# Mutational analysis of an antibody Fv directed at FlgN

The target is FlgN, a bacterial chaperone involved in flagellar assembly. The site lies on its helices and combines nonpolar and aromatic side chains with many glutamines and basic residues.

Target sequence: MNSHSKETYPQLLHKLQQQTKWYKTLLQLGEQETLALRNADNQQLQKISQDTHKAQTRIEQLDKQIKKLLNSYPDKNIVKRDQQISRLVKGIENLLTTLIKRNATNVRVVQDELKQLREELKHLAMVERISRGYQKLPSVDSKFLDCTS

Starting Fv: VH: DVQLQESGPSLVKPSQTLSLTCSVTGDSDDDDPWSWIRKFPGNRLEYMGYVDLAGVTEYNPSLKSRISITRDTSKNQYYLDLNSVTTEDTATYYCANEYLDYWGQGTLVTVSA VL: DIVLTQSPATLSVTPGNSVSLSCRASQSVNQLLHWYQQKSHESPRLLIKFVSTLESGIPSRFSGSGSGTDFTLSINSVETEDFGMYFCQQSNDLPYTFGGGTKLEIK

Predicted starting complex, target first:
Amino acid sequence: MNSHSKETYPQLLHKLQQQTKWYKTLLQLGEQETLALRNADNQQLQKISQDTHKAQTRIEQLDKQIKKLLNSYPDKNIVKRDQQISRLVKGIENLLTTLIKRNATNVRVVQDELKQLREELKHLAMVERISRGYQKLPSVDSKFLDCTS
Amino acid sequence: DVQLQESGPSLVKPSQTLSLTCSVTGDSDDDDPWSWIRKFPGNRLEYMGYVDLAGVTEYNPSLKSRISITRDTSKNQYYLDLNSVTTEDTATYYCANEYLDYWGQGTLVTVSA
Amino acid sequence: DIVLTQSPATLSVTPGNSVSLSCRASQSVNQLLHWYQQKSHESPRLLIKFVSTLESGIPSRFSGSGSGTDFTLSINSVETEDFGMYFCQQSNDLPYTFGGGTKLEIK
């Protein structure tokens, strides 16, 4: 039992350190996403999406490993009681809060672009309707409209 | 298995930029951060820093003003640039994964006038 | 930076005898301490991670122990292939740091 706790503790710290780094990676990708959305850079958005999926997968794998390590620990309150583990968990919580704010920013950027696109589509539809109306009216000078000259 | 290979010049003049490439092969899913380490004459090892898939870096503070570590994910390559080198930068340079369980073969770089 | 101090700097041993190498940290590294072997003209090779966990493929004559700031690598019945440099390394704080090494040589 003591030898298992001895081996489990540094592995738990290591996995939490790994997860912290992956959350920092996600935050950087979110910042790159904001810029790519504003620049309409679709190639960069595709790359960011692929990299985001990889980072999320690694975080999920680490979550499973951390849960397994915690379940094997005799002290079920180790997260509250151990200063090093508590610091890492709080750091991850802070990164998550920042990441949620970044994601909300990216959603707002997309919403603003959709609103702008909808207004452009309304304008184009109005121009098309007006153009059809003018085409129905007989032209007084039809030879001015003859483009075969 | 992951294979790491350092490449670049073996001789650099003082005040120039030392530029090295690490090529990573044999692993189809290489999302881990990659590190640079150097070994001085006299067997002292120094961790230099890492870069991850998003370009996040952490550098040894002793090198922070002179070091740049970057990556090109399309080529699966990682780069070290060390500016304004002196003879004190003569060392064998290694690339490795962040947790230092895989190391390249190393490349000796001599800084000499 | 966390300073790792290895002793002795050089250790001479007759093959078949056992040895212990010391690594002392300037502050706690929370068992995030690892041992490497480097033979002449080779890259460092991870032997032991997390103080005492043997890396896959490493002979069982190698073992590690310690806690807090004091750590030991033990080699039971040294073989001729074991001669070379040994380094400890901590991964608790960035930058990661290495000890100055212990040279294991034939007596």

Residues are numbered sequentially along each chain. All structures and effects on binding described here come from computation, not experiment. Each trial mutates the best design so far, called the template, and is compared with it.

## 1. Light-chain position 32

Mutating light-chain leucine 32 to valine is computed to be strongly unfavorable. In CDR-L1, the leucine rests against target Pro10 and Leu13, whereas the valine variant cannot be placed reliably on FlgN. Valine is also hydrophobic, but it is shorter and may fail to fill this nonpolar patch.

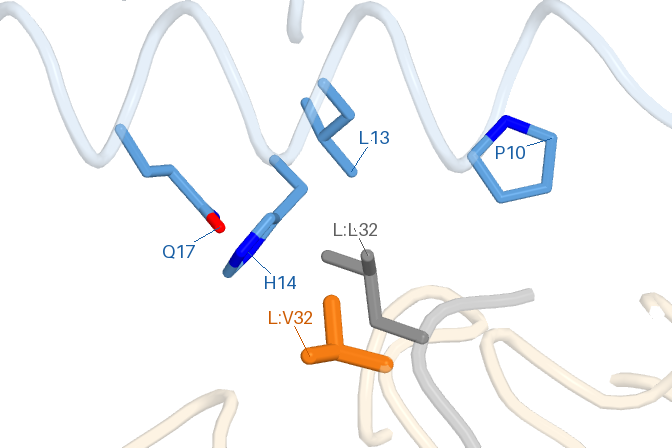
Light-chain leucine 32 (gray) to valine (orange), with target Pro10, Leu13, His14 and Gln17 in blue. The close-ups each come from a single predicted structure, whose polar contacts are dashed; some don't hold up in repeat predictions, and the text doesn't count them.

## 2. Heavy-chain position 50

With heavy-chain tyrosine 50 changed to leucine, the Fv is predicted to bind far worse. This CDR-H2 tyrosine lies against target Lys21, and no dependable complex emerges without it. An aromatic ring offers a lysine a broad, electron-rich face, which leucine probably cannot replace.

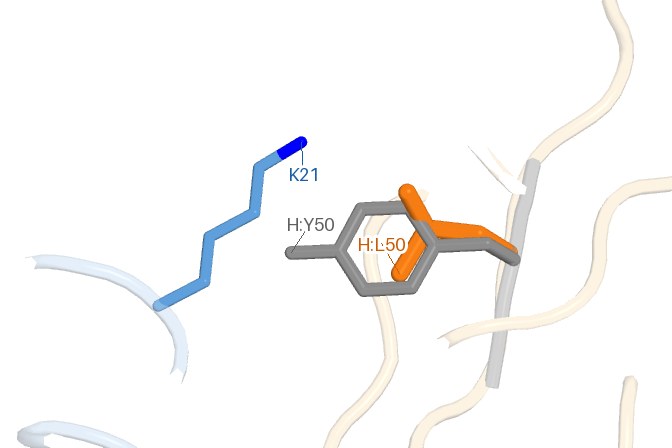
Heavy-chain tyrosine 50 to leucine, overlaid on the template pose beside target Lys21.

## 3. Heavy-chain position 56

The mutation of heavy-chain valine 56 to proline is computed to be highly unfavorable. Valine contacts target Gln28, while the variant's position on FlgN is uncertain. Proline restricts the backbone and removes an amide hydrogen, so it may distort CDR-H2.

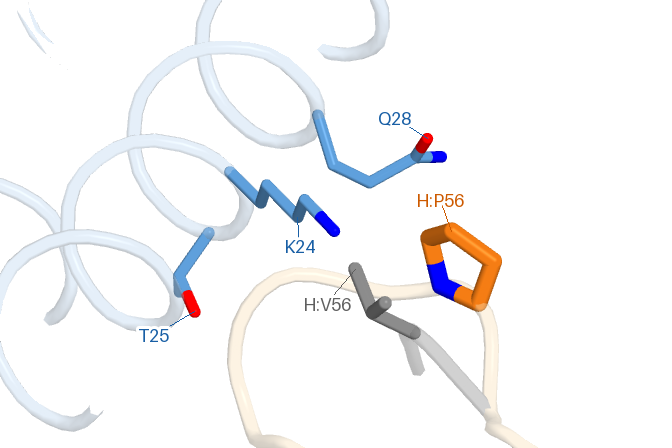
Heavy-chain valine 56 to proline, overlaid on the template pose with target Lys24, Thr25 and Gln28.

## 4. Heavy-chain position 31 and light-chain position 50

This trial pairs heavy-chain aspartate 31 to asparagine with light-chain phenylalanine 50 to aspartate, and the variant is predicted to bind much worse. In the template, the CDR-H1 aspartate forms a salt bridge with target Lys54, and the CDR-L2 phenylalanine covers target Pro10, Gln11 and His14. The variant has no well-defined binding mode. Either the lost charge pair or the exchange of a packing ring for a carboxylate could be responsible.

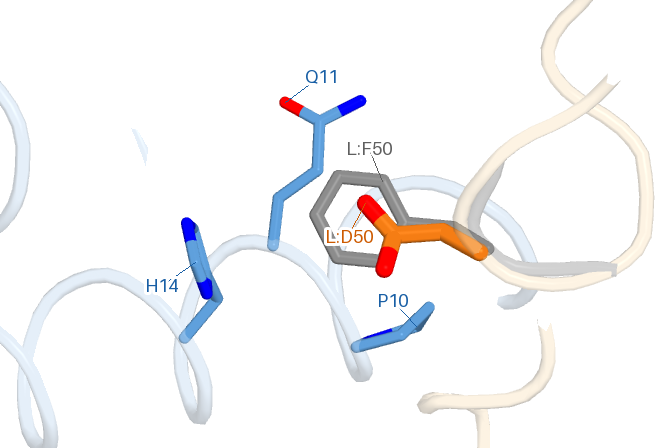
Light-chain phenylalanine 50 to aspartate, overlaid on the template pose with target Pro10, Gln11 and His14.

## 5. Heavy-chain position 32

Changing heavy-chain aspartate 32 to tryptophan is computed to be very unfavorable. The CDR-H1 aspartate only grazes target Trp22, and the variant yields no trustworthy pose, so the contacts do not explain the loss. The indole may be too bulky, or the negative charge may be useful near target Arg58.

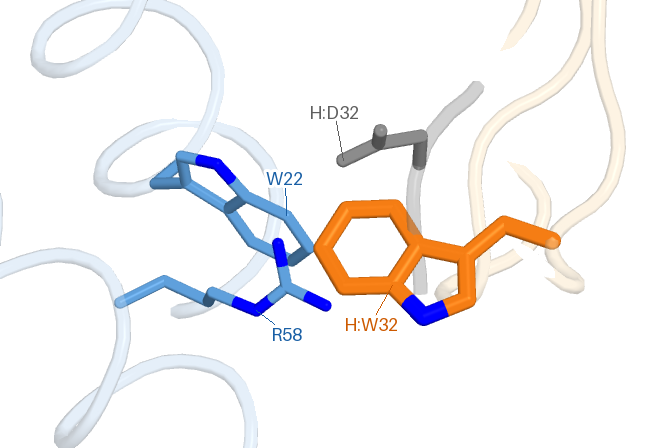
Heavy-chain aspartate 32 to tryptophan, overlaid on the template pose with target Trp22 and Arg58.

## 6. Heavy-chain position 99

An Fv carrying heavy-chain tyrosine 99 to aspartate is predicted to bind better. The CDR-H3 tyrosine lies against target His14 and Gln18, and the aspartate replaces that packing with a hydrogen bond to His14. A compact acceptor appears to suit this polar surface better than a large ring. Heavy-chain Asp99 enters the template.

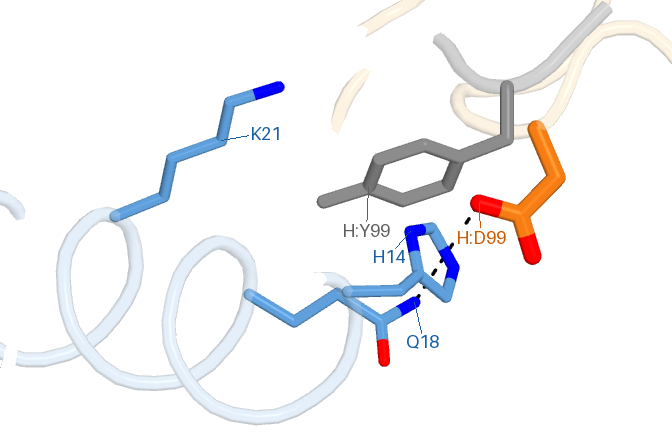
Heavy-chain tyrosine 99 to aspartate, with target His14, Gln18 and Lys21.

## 7. Light-chain position 32

The mutation of light-chain leucine 32 to histidine is computed to be strongly unfavorable. Leucine's packing against target Pro10 and Leu13 gives way to an uncertain pose. Since neither the smaller valine nor the more polar histidine substitutes for it, the patch seems to need both the reach and the nonpolar character of leucine.

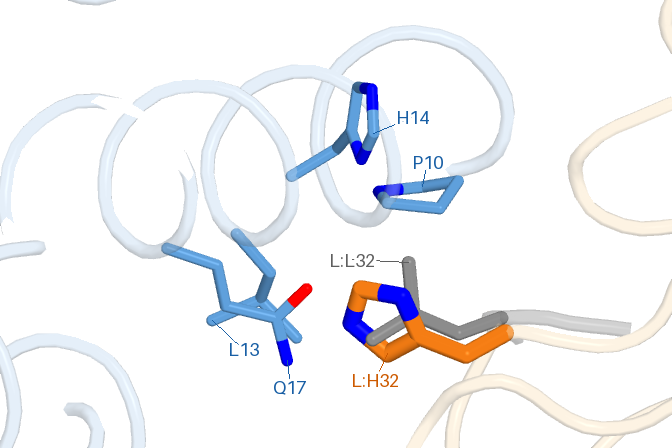
Light-chain leucine 32 to histidine, overlaid on the template pose with target Pro10, Leu13, His14 and Gln17.

## 8. Heavy-chain positions 31 and 53

Together, heavy-chain aspartate 31 to threonine and heavy-chain leucine 53 to valine are computed to be unfavorable. Threonine touches target Trp22 and Lys54 but gives up the salt bridge to the latter. In CDR-H2, leucine spans target Trp22, Thr25 and Asp51, whereas valine reaches only Asp51.

Elsewhere, heavy-chain Asp30 and Asp32 gain salt bridges to target Lys54 and Arg58, respectively, and heavy-chain Ala54 meets target Thr25, while light-chain Asn30 loses target Gln84. The reduced packing at heavy-chain position 53 may outweigh the gains, but neither mutation is isolated.

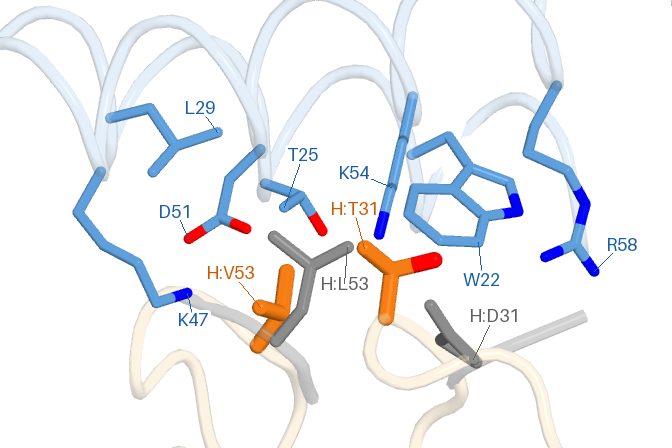
Heavy-chain aspartate 31 to threonine and leucine 53 to valine, with target residues including Trp22, Thr25, Asp51, Lys54 and Arg58.

## 9. Heavy-chain position 53

When heavy-chain leucine 53 is mutated to asparagine, the Fv is predicted to bind far worse. Leucine fits against target Trp22, Thr25 and Asp51, but the variant finds no reliable placement. Asparagine is of broadly similar size, which suggests that hydrophobic surface matters beside the target's tryptophan.

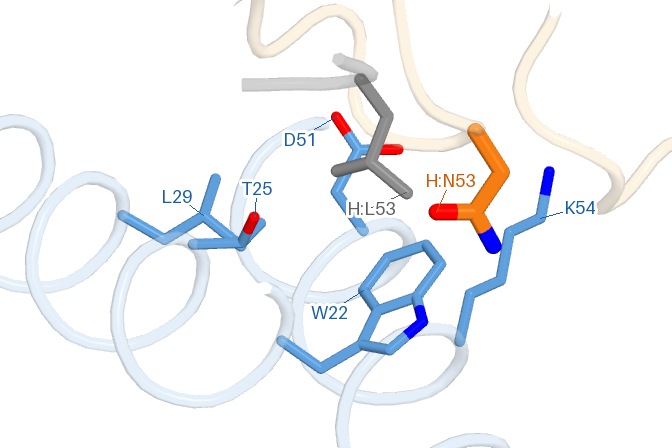
Heavy-chain leucine 53 to asparagine, with target Trp22, Thr25, Leu29, Asp51 and Lys54.

## 10. Heavy-chain position 52

Mutating heavy-chain aspartate 52 to glutamine is computed to be favorable. The CDR-H2 aspartate touches and hydrogen-bonds to target Thr25. Glutamine keeps that bond and packs against target Lys21 and Trp22, plausibly because it is longer and, being neutral, easier to bury. Heavy-chain Asp29 and Asp32 also gain salt bridges to target Arg58, and heavy-chain Val56 now meets target Thr25. Heavy-chain Gln52 is carried forward.

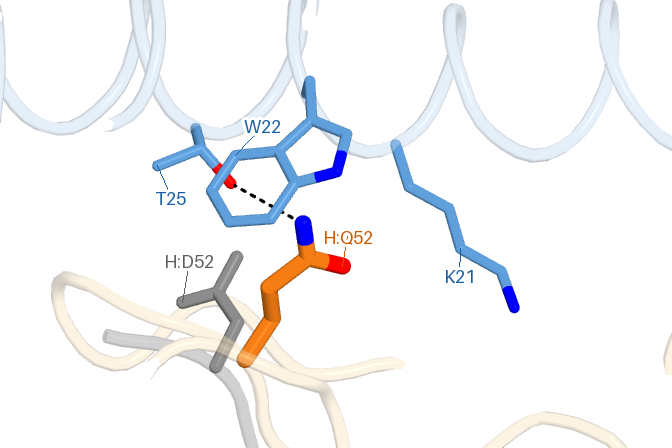
Heavy-chain aspartate 52 to glutamine, with target Lys21, Trp22 and Thr25.

## 11. Heavy-chain position 56 and light-chain position 31

The variant combining heavy-chain valine 56 to tyrosine with light-chain glutamine 31 to leucine is predicted to bind better. Tyrosine retains valine's contacts with target Thr25 and Gln28 and extends to Lys24. In CDR-L1, leucine touches target Pro10 as glutamine does, but with a nonpolar side chain.

Nearby, heavy-chain Gln52 trades its packing against target Lys21 for a hydrogen bond to that residue's backbone, and the backbone of heavy-chain Ala54 gains one to target Gln28. Wider coverage of the helix and a closer chemical match to the proline could each contribute. Both mutations join the template.

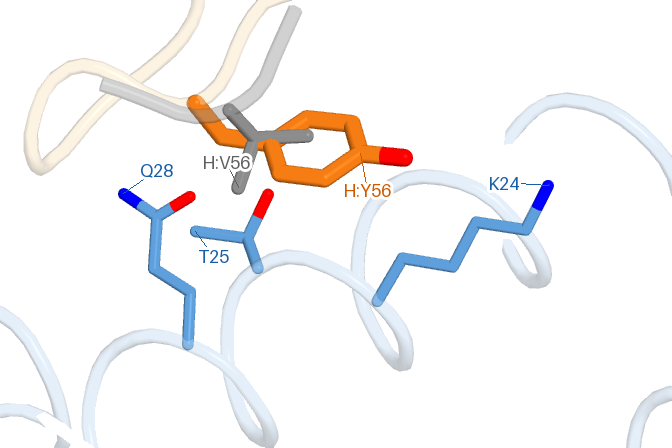
Heavy-chain valine 56 to tyrosine, with target Lys24, Thr25 and Gln28.

## 12. Heavy-chain position 54 and light-chain position 31

Heavy-chain alanine 54 to leucine, made alongside light-chain leucine 31 to phenylalanine, is computed to be highly unfavorable. The CDR-H2 alanine sits against target Leu29 while its backbone hydrogen-bonds to target Gln28 and Gln32. Leucine loses these interactions and touches target Asp51 instead. Phenylalanine keeps target Pro10 and adds Lys6 and Tyr9.

Heavy-chain Gln52 also loses its bond to the target Lys21 backbone, and heavy-chain Leu53 and Glu98 part from target Asp51 and Gln18, respectively. The losses point toward CDR-H2, although this trial cannot separate the mutations.

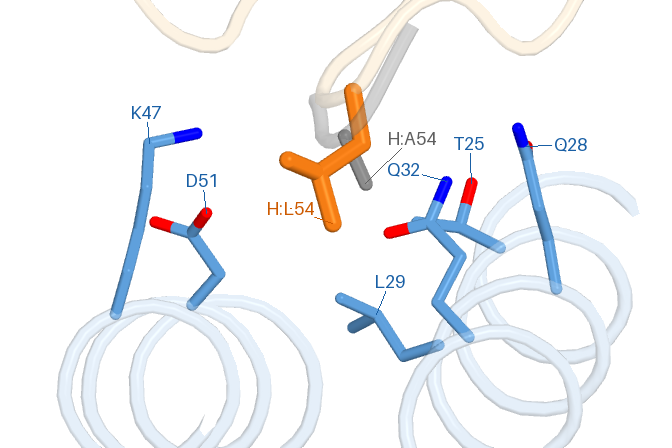
Heavy-chain alanine 54 to leucine, with target residues including Gln28, Leu29, Gln32 and Asp51.

## 13. Heavy-chain position 54

With heavy-chain alanine 54 to leucine as its only mutation, the Fv is predicted to bind far worse. Alanine's interactions with target Gln28, Leu29 and Gln32 again disappear. The new leucine lies against target Trp22, Thr25 and Asp51, while heavy-chain Leu53 loses target Asp51 and heavy-chain Gln52 its bond to the target Lys21 backbone. This mutation alone therefore suffices for a large loss, probably because its bulk keeps the loop backbone away from the helix.

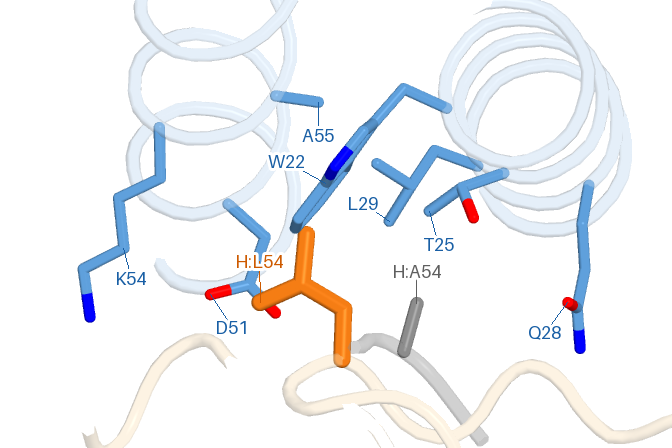
Heavy-chain alanine 54 to leucine, with target residues including Trp22, Thr25, Gln28, Leu29 and Asp51.

## 14. Heavy-chain position 53 and light-chain position 31

Combining heavy-chain leucine 53 to valine with the reversion of light-chain leucine 31 to glutamine is computed to be unfavorable. Valine keeps target Trp22 and Asp51 but no longer reaches Lys54, and glutamine preserves the contact with target Pro10. Heavy-chain Gln52 loses its bond to the target Lys21 backbone, and heavy-chain Glu98 its contact with target Gln18. As in trial 8, the shorter valine may be costly, but a second mutation prevents firm attribution. The template is retained.

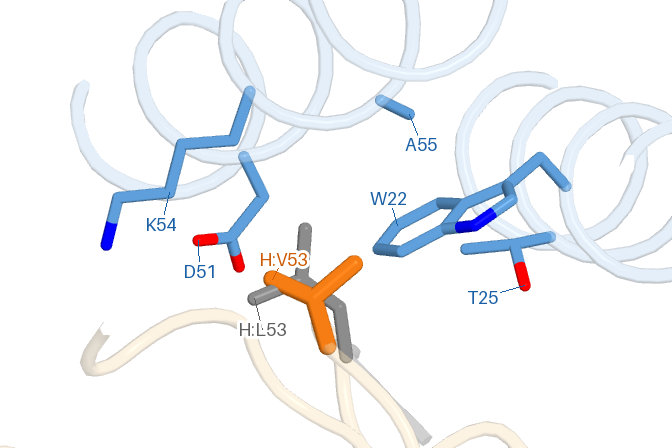
Heavy-chain leucine 53 to valine, with target Trp22, Thr25, Asp51, Lys54 and Ala55.

## The resulting design and the preferences of FlgN

The best design is that of trial 11, carrying heavy-chain Gln52, Tyr56 and Asp99 and light-chain Leu31. It is predicted to bind far better than the starting Fv, and its interface is modelled with confidence.

Final Fv: VH: DVQLQESGPSLVKPSQTLSLTCSVTGDSDDDDPWSWIRKFPGNRLEYMGYVQLAGYTEYNPSLKSRISITRDTSKNQYYLDLNSVTTEDTATYYCANEDLDYWGQGTLVTVSA VL: DIVLTQSPATLSVTPGNSVSLSCRASQSVNLLLHWYQQKSHESPRLLIKFVSTLESGIPSRFSGSGSGTDFTLSINSVETEDFGMYFCQQSNDLPYTFGGGTKLEIK

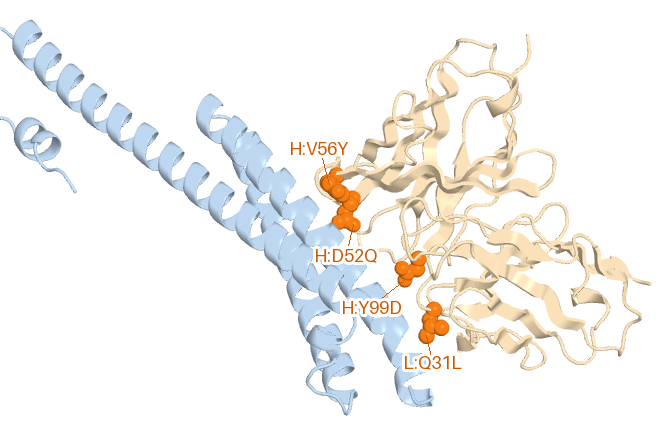
The final complex, with FlgN in pale blue, the Fv in pale orange and side chains that differ from the start as orange spheres.

The predictions favor a close-fitting CDR-H2 along the helix from target Lys21 to Gln32. On the heavy chain, this means an aromatic ring at position 50, a long neutral hydrogen-bonding side chain at 52, leucine at 53 and a small residue at 54 that lets the backbone approach the target. Tyrosine fits at 56, although its benefit is seen only together with light-chain Leu31.

Around this core, the favored design meets basic and polar residues with heavy-chain carboxylates. Asp29 through Asp32 engage target Lys54 and Arg58, Glu58 pairs with target Lys24, Glu98 pairs with target Lys21, and Asp99 hydrogen-bonds to target His14. Light-chain Leu31, Leu32 and Phe50 cover the nonpolar patch around target Pro10, while CDR-L3 hydrogen-bonds to target Gln17 and Lys21.

The predictions argue against a shorter or polar residue at light-chain position 32. On the heavy chain, they disfavor bulk at 32 or 54, loss of the ring at 50, a polar residue at 53 and proline at 56.